The target is a DUF6173 family protein from Rhodobacterales: MTDRPTLKPEARAVRTDCNEGDCAENQPLPEAIARGQANQKSPAEWAYLRLALYLRKFEEQLDSEHEVGIGVAGSEAGALHIRGVGYFAPDLVTFYGLDQHGAKTQLIQHVSQLNVMLKAVPKQAETAERIGFQLASRIEADGEAEAAAAGGEGGAGGGEAGAAAG

The starting design is an 83-residue minibinder: ERRYRVEIEKTDSLLRIRVYDEDDRAVARGDFLLKAIKDPEDLLDLLYIALSAMGAEDPDEVIEELRKELGVDFAVLWFPAPQ

The two are predicted to dock like this:
Amino acid sequence: MTDRPTLKPEARAVRTDCNEGDCAENQPLPEAIARGQANQKSPAEWAYLRLALYLRKFEEQLDSEHEVGIGVAGSEAGALHIRGVGYFAPDLVTFYGLDQHGAKTQLIQHVSQLNVMLKAVPKQAETAERIGFQLASRIEADGEAEAAAAGGEGGAGGGEAGAAAG
Amino acid sequence: ERRYRVEIEKTDSLLRIRVYDEDDRAVARGDFLLKAIKDPEDLLDLLYIALSAMGAEDPDEVIEELRKELGVDFAVLWFPAPQ
Repeated sequence: MTDRPTLKPEARAVRTDCNEGDCAENQPLPEAIARGQANQKSPAEWAYLRLALYLRKFEEQLDSEHEVGIGVAGSEAGALHIRGVGYFAPDLVTFYGLDQHGAKTQLIQHVSQLNVMLKAVPKQAETAERIGFQLASRIEADGEAEAAAAGGEGGAGGGEAGAAAG
Repeated sequence: ERRYRVEIEKTDSLLRIRVYDEDDRAVARGDFLLKAIKDPEDLLDLLYIALSAMGAEDPDEVIEELRKELGVDFAVLWFPAPQ
């Protein structure tokens, strides 16, 4: 009968946790993602993703003689030259690298106590390392794939469908 | 039986370790500059820590299987989830 070109069913989409403000389609929704079923990232994973972006941004400002290091408050070992970054869900972030003398060093921090400083330190080898650029590229590719799988496909209407038309 | 999936991937510049539970949730990840990994045992130590932190019953078994795969660009390993 009336296949109503009216308001689309997406307008009644079924975001069950929707509030008026939270239903705005333009919300940057880390909380919705954390709460939604599409992508259940732990606090550790979120911190890891953000740290990778901060590392890249910091590295963009460095000349070829410096690389990124991590300062640890109260440490006499100086900065850690970062060579790896990781996490263990739900709440640990890890850094792997070398101290200023080349000794292997691992820093483990709980997300609720995460307190690191990014520092420009002299490169240790012939070429300064740029782990942030490498990480950010892969994380962006991973994030696009996860968003598509998490419901970006048909689910584009999912968020608006969840706006309980009721 | 619940299982964890460990994916190891070597790119041009990074060695990537990713661990997922049976619901495909990422429970651990590590990314390391390949040039910084001068000794394969450093990689295995990091994986051992990850497996132990997740409560794996026999992390040494996974490490031994991984050691056989260090020459490949991509590997997937499975191990029992903690009880």

At the site, the binder's third strand pairs with a target strand through backbone hydrogen bonds to Arg83, Val85, Tyr87 and Ala89. Nearby lie the target's Tyr48, Phe88 and Tyr96, and a helix bearing Gln134, Leu135 and Arg138. All structures and binding effects here are computed rather than measured. Each round alters the parent sequence, the best binder so far.

Problem. Is the binder predicted to be worse after Ala26→Arg/Val27→Trp/Leu33→Tyr?

Solution. Yes, far worse. Loop residue Arg26 gains salt bridges to target Glu45 and Glu146 but approaches the like-charged Lys41. On the pairing strand, Trp27 keeps its backbone bond, while Tyr33 trades packing on target Arg83 for Gln134. The blame cannot be divided.

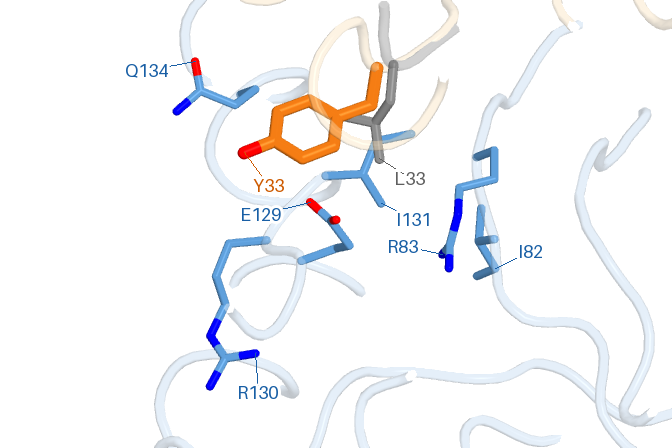
Leu33→Tyr near target Arg83, Glu129, Ile131 and Gln134, with the old side chain gray, the new one orange and the target blue. Only one of the repeated predictions is pictured each time, with dashes for its possible hydrogen bonds; the text counts only contacts that most of the models share.

Problem. Does Ser13→Gly/Ala28→Leu/Gly30→Asp weaken or strengthen the modelled association?

Solution. It strengthens it, and all three are carried forward. The contacts hardly explain why: Gly13 loses a hydrogen bond to target Gln134, Leu28 only grazes Phe88, and Asp30 brushes the target strand. Elsewhere, binder Arg18 gains a hydrogen bond to target Tyr48.

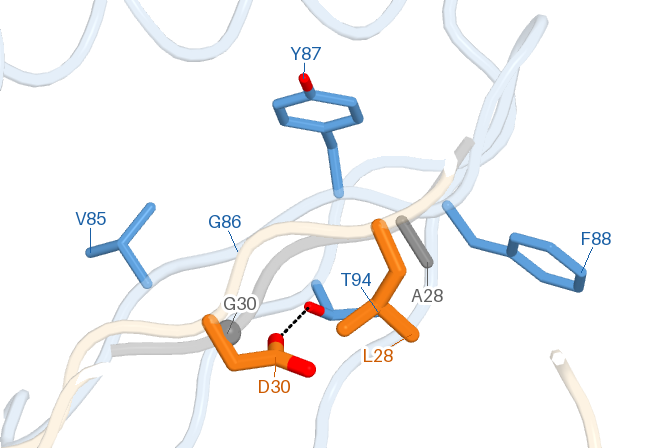
Gly30→Asp and Ala28→Leu beside target Val85, Gly86, Tyr87 and Phe88.

Problem. Would you expect Arg16→Ile/Ala36→Ser/Asp60→Glu to favour binding?

Solution. It is predicted to, and becomes the parent sequence. On the second strand, Ile16 gives up a salt bridge to target Asp142 but packs against Arg138 without arginine's positive charge, possibly easing repulsion. Ser36 still meets target Arg83, and Glu60 lies off the interface. The pose also shifts, so credit is uncertain.

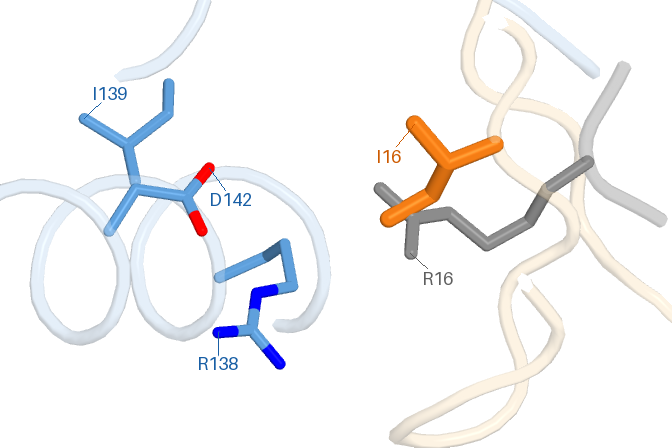
Arg16→Ile near target Arg138 and Asp142.

Problem. Does Gly13→Glu/Leu33→Met/Phe74→Tyr raise predicted binding?

Solution. No, binding is about flat, and the parent sequence stays. Glu13 now rests on target Gln134. Met33 keeps leucine's backbone bond and packing on target Arg83 and Ile131, exchanging Glu129 for Gln134. Tyr74 makes no lasting contact.

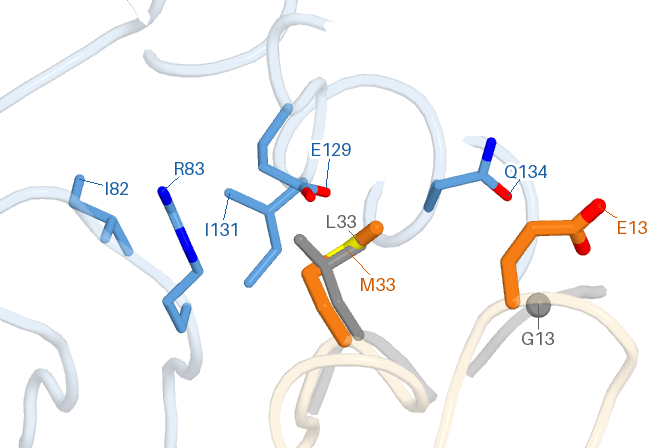
Leu33→Met and Gly13→Glu near target Arg83, Ile131 and Gln134.

Problem. Does Asp31→Lys make a worse binder in the model?

Solution. Yes, much worse. Midway along the pairing strand, aspartate hydrogen-bonds to target Tyr48 and packs on Leu135. Lysine loses that hydrogen bond and reaches target Arg138 and Asp142. Despite a salt bridge to the latter, a long, positive side chain seems ill suited here.

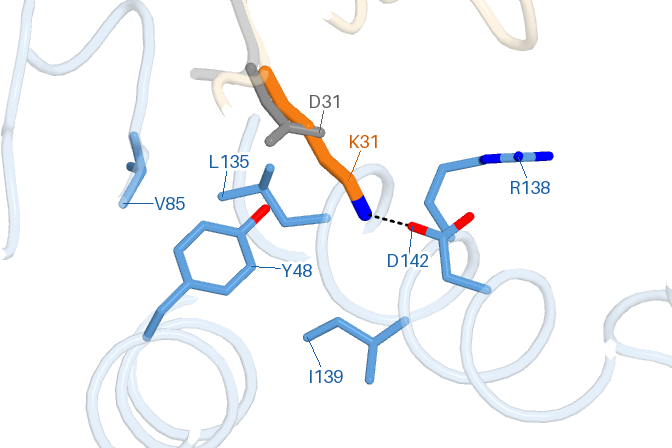
Asp31→Lys among target Tyr48, Leu135, Arg138 and Asp142.

Problem. Is the predicted association weaker or stronger with Asp23→Ser/Asp31→Ile/Asp42→Gln?

Solution. Far weaker. Position 23 stays off the interface. Ile31 loses the hydrogen bond to target Tyr48 and extends to Arg138, while neutral Gln42, in the first helix, forfeits the salt bridge to target Lys104. Either could matter.

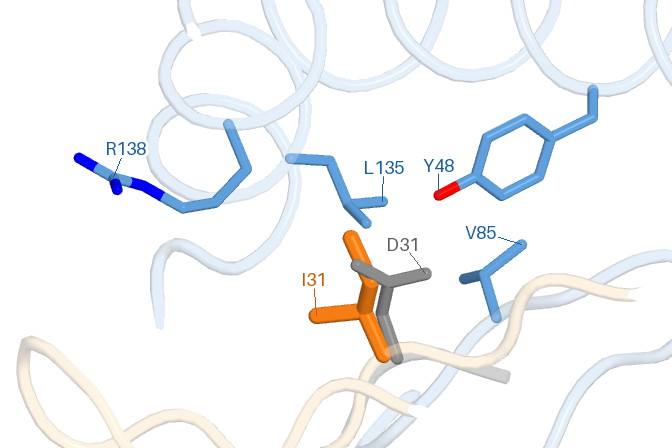
Asp31→Ile near target Tyr48, Leu135 and Arg138.

Problem. Is Asp30→Gly a favourable substitution?

Solution. No, it is predicted to be unfavourable. In the parent sequence's current pose, Asp30 hydrogen-bonds to target Tyr96 and packs against it. Glycine can do neither, and its flexibility may also loosen the strand.

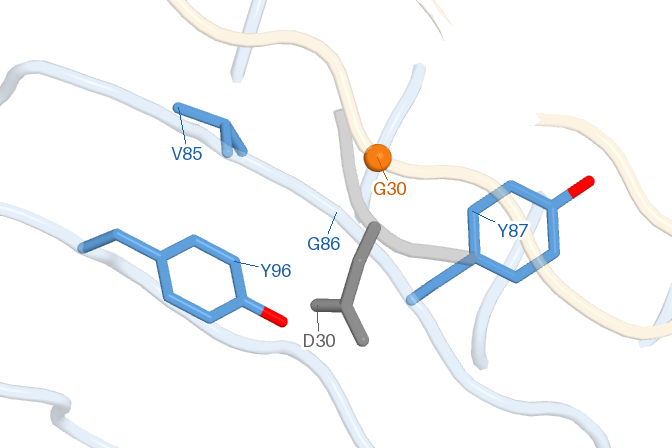
Asp30→Gly beside target Val85, Gly86 and Tyr96.

Problem. Can you say whether Asp31→Val raises computed binding?

Solution. It does, and it joins the parent sequence. The hydrogen bond to target Tyr48 goes and the pose shifts, but the backbone bond to Val85 and packing on Leu135 remain. Compact, nonpolar valine favours strands and probably suits that leucine better than a charge does.

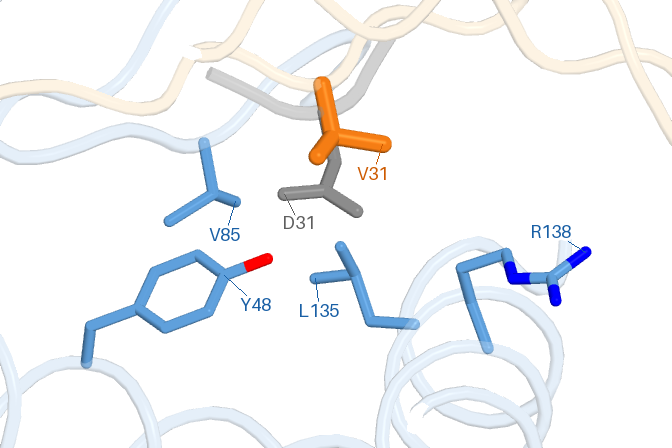
Asp31→Val near target Tyr48, Val85 and Leu135.

Problem. Is Val6→Leu/Ala26→Val/Lys35→Ser predicted to bind worse than the parent sequence?

Solution. Yes, worse. Leu6 is away from the target, and Val26 packs on target Tyr87 as alanine did. Loop residue Ser35 drops the salt bridge to target Glu129, and binder Val27 loses its hold on target Phe88. This round cannot separate the causes.

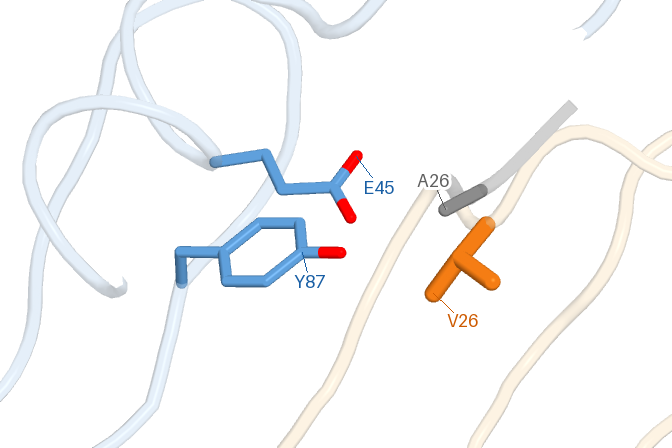
Ala26→Val near target Glu45 and Tyr87.

Problem. Does Val31→Ile/Asp42→Glu/Ala53→Met weaken or strengthen the computed association?

Solution. It weakens it. Glu42 keeps the salt bridge to target Lys104, Met53 in the same helix still packs on Phe88, and Ile31 adds contact with target Tyr48. All three are larger, so crowding is possible, though the contacts show no clear fault.

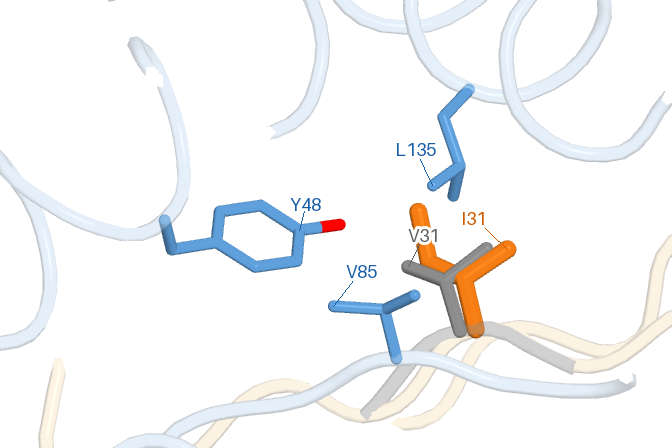
Val31→Ile near target Tyr48, Val85 and Leu135, with the old binder laid onto the new pose.

Problem. Might Ala26→Val/Lys35→Ser/Trp78→Asp favour binding?

Solution. No, the prediction is strongly unfavourable. Val26 replaces packing on target Tyr87 with a hydrogen bond involving the backbone, and Ser35 again loses the bridge to Glu129. Position 78 has no steady target contact, but putting a charge in place of a large aromatic could disturb the binder's fold.

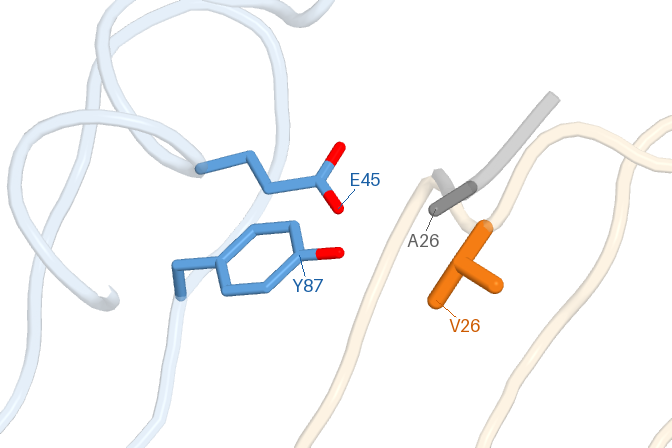
Ala26→Val beside target Glu45 and Tyr87.

Problem. Does Val31→Trp raise binding in the model?

Solution. No, it lowers it sharply. Tryptophan keeps valine's contacts, hydrogen-bonds to target Tyr48 and reaches Arg138, while binder Ala26 loses its packing on target Tyr87. As with lysine, the extra contacts suggest a side chain too large for its place.

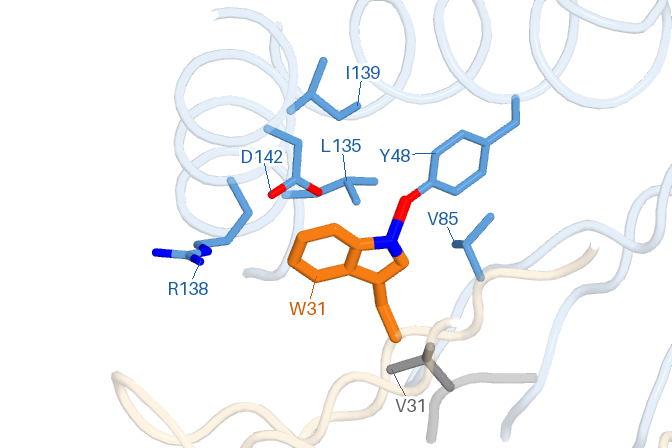
Val31→Trp among target Tyr48, Leu135 and Arg138.

Problem. Is the binder expected to be worse with Lys35→Ser alone?

Solution. No, it is predicted to bind about the same, and is not adopted. The pose shifts and the salt bridge to target Glu129 disappears at no evident cost. The earlier losses involving Ser35 therefore probably depend on the accompanying substitutions.

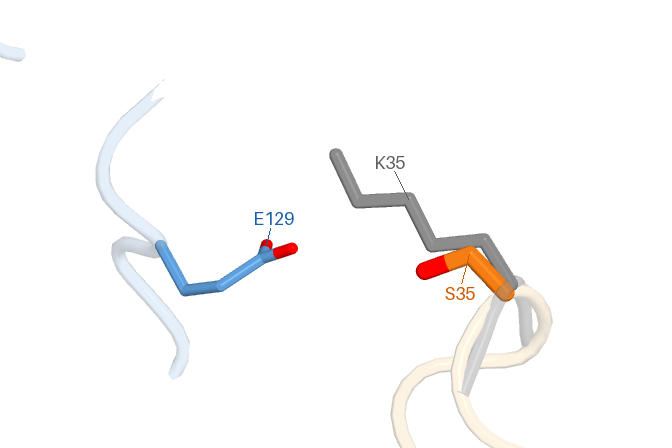
Lys35→Ser beside target Glu129, with the old binder laid onto the new pose.

Problem. Which way does Val27→Ala/Phe32→Asn/Ser36→Trp move the predicted association?

Solution. It weakens it greatly, and no reliable pose emerges. In the parent sequence, Val27 packs on target Phe88, Phe32 on Tyr96 and Ser36 on Arg83. Stripping nonpolar surface from the pairing strand or adding bulk just beyond it could be responsible.

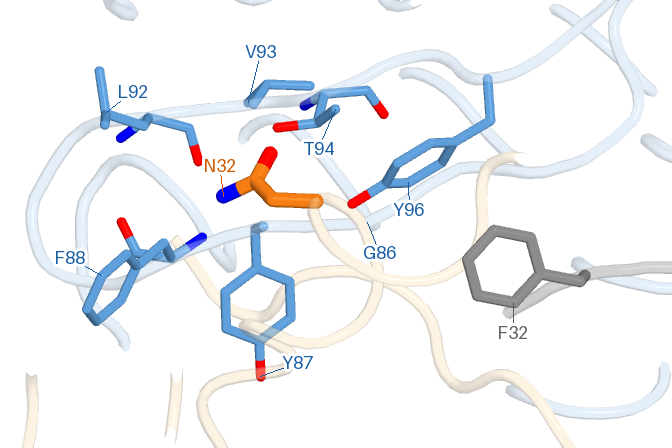
Phe32→Asn near target Gly86, Phe88 and Tyr96, with the variant laid onto the earlier design's pose.

Problem. Would you call Asp30→Met favourable for binding?

Solution. No, the model finds it unfavourable. Methionine loses aspartate's hydrogen bond to target Tyr96 and only skims that residue. Since glycine also loses ground, the polar contact seems to matter more than simply having a side chain.

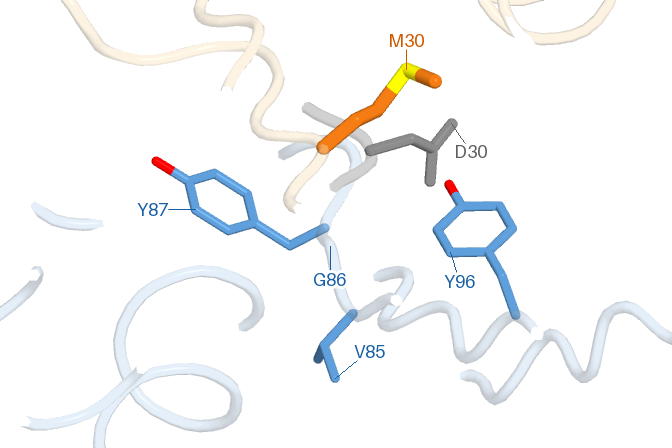
Asp30→Met near target Val85, Gly86 and Tyr96.

Problem. Does predicted binding rise with Asp24→Glu?

Solution. No, it stays about level, so the parent sequence stands. The pose shifts, but this loop position keeps its charge and makes no steady target contact either way.

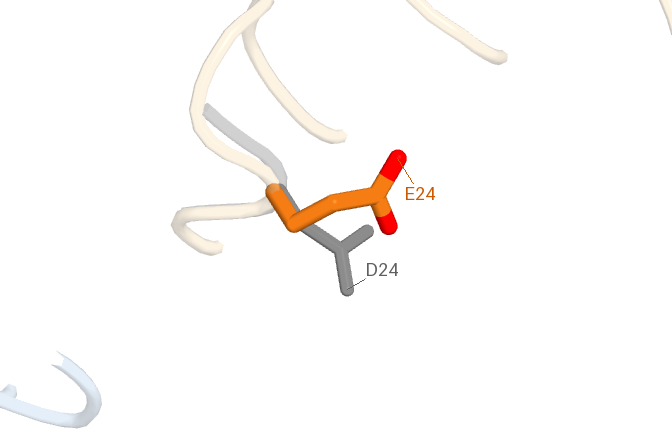
Asp24→Glu, with the old binder laid onto the new pose and no target residue close enough to draw.

Problem. Does Val31→Asp/Lys35→Ala/Met54→Ile leave a worse binder?

Solution. Yes, it is predicted to be worse. Asp31 regains the hydrogen bond to target Tyr48 but reverses an earlier improvement. Ala35 loses the bridge to target Glu129, and Ile54, in the first helix, largely gives up methionine's packing on Phe88. Their shares are unresolved.

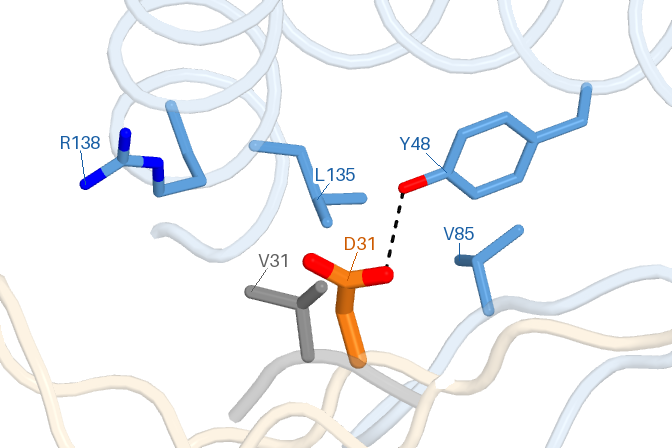
Val31→Asp near target Tyr48 and Leu135, with the old binder laid onto the new pose.

The best design, predicted to bind far better than the start, carries Ser13→Gly/Arg16→Ile/Ala28→Leu/Gly30→Asp/Asp31→Val/Ala36→Ser/Asp60→Glu: ERRYRVEIEKTDGLLIIRVYDEDDRAVLRDVFLLKSIKDPEDLLDLLYIALSAMGAEDPEEVIEELRKELGVDFAVLWFPAPQ

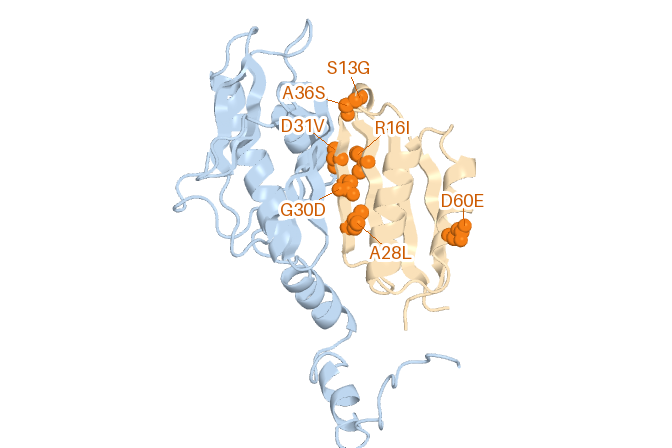
The final complex, with the target pale blue, the binder pale orange and side chains that differ from the start as orange spheres.

What does this target want? The predictions favour a binder strand, residues 27 to 33, paired along target Arg83 to Ala89. The clearest preferences are for compact, nonpolar valine at 31 against target Leu135, and for aspartate at 30, hydrogen-bonded to target Tyr96.

The evidence is less direct for the surrounding contacts: nonpolar Val27, Leu28, Ala53 and Met54 around target Phe88, Phe32 on Tyr96, Leu33 on Ile131, uncharged Ile16 against Arg138, and acidic Asp42 opposite Lys104. The salt bridge from binder Lys35 appears dispensable.

The predictions argue against long or bulky side chains at 31, even when they add contacts, against glycine or methionine at 30, and, more tentatively, against stripping the nonpolar side chains from 27 and 32.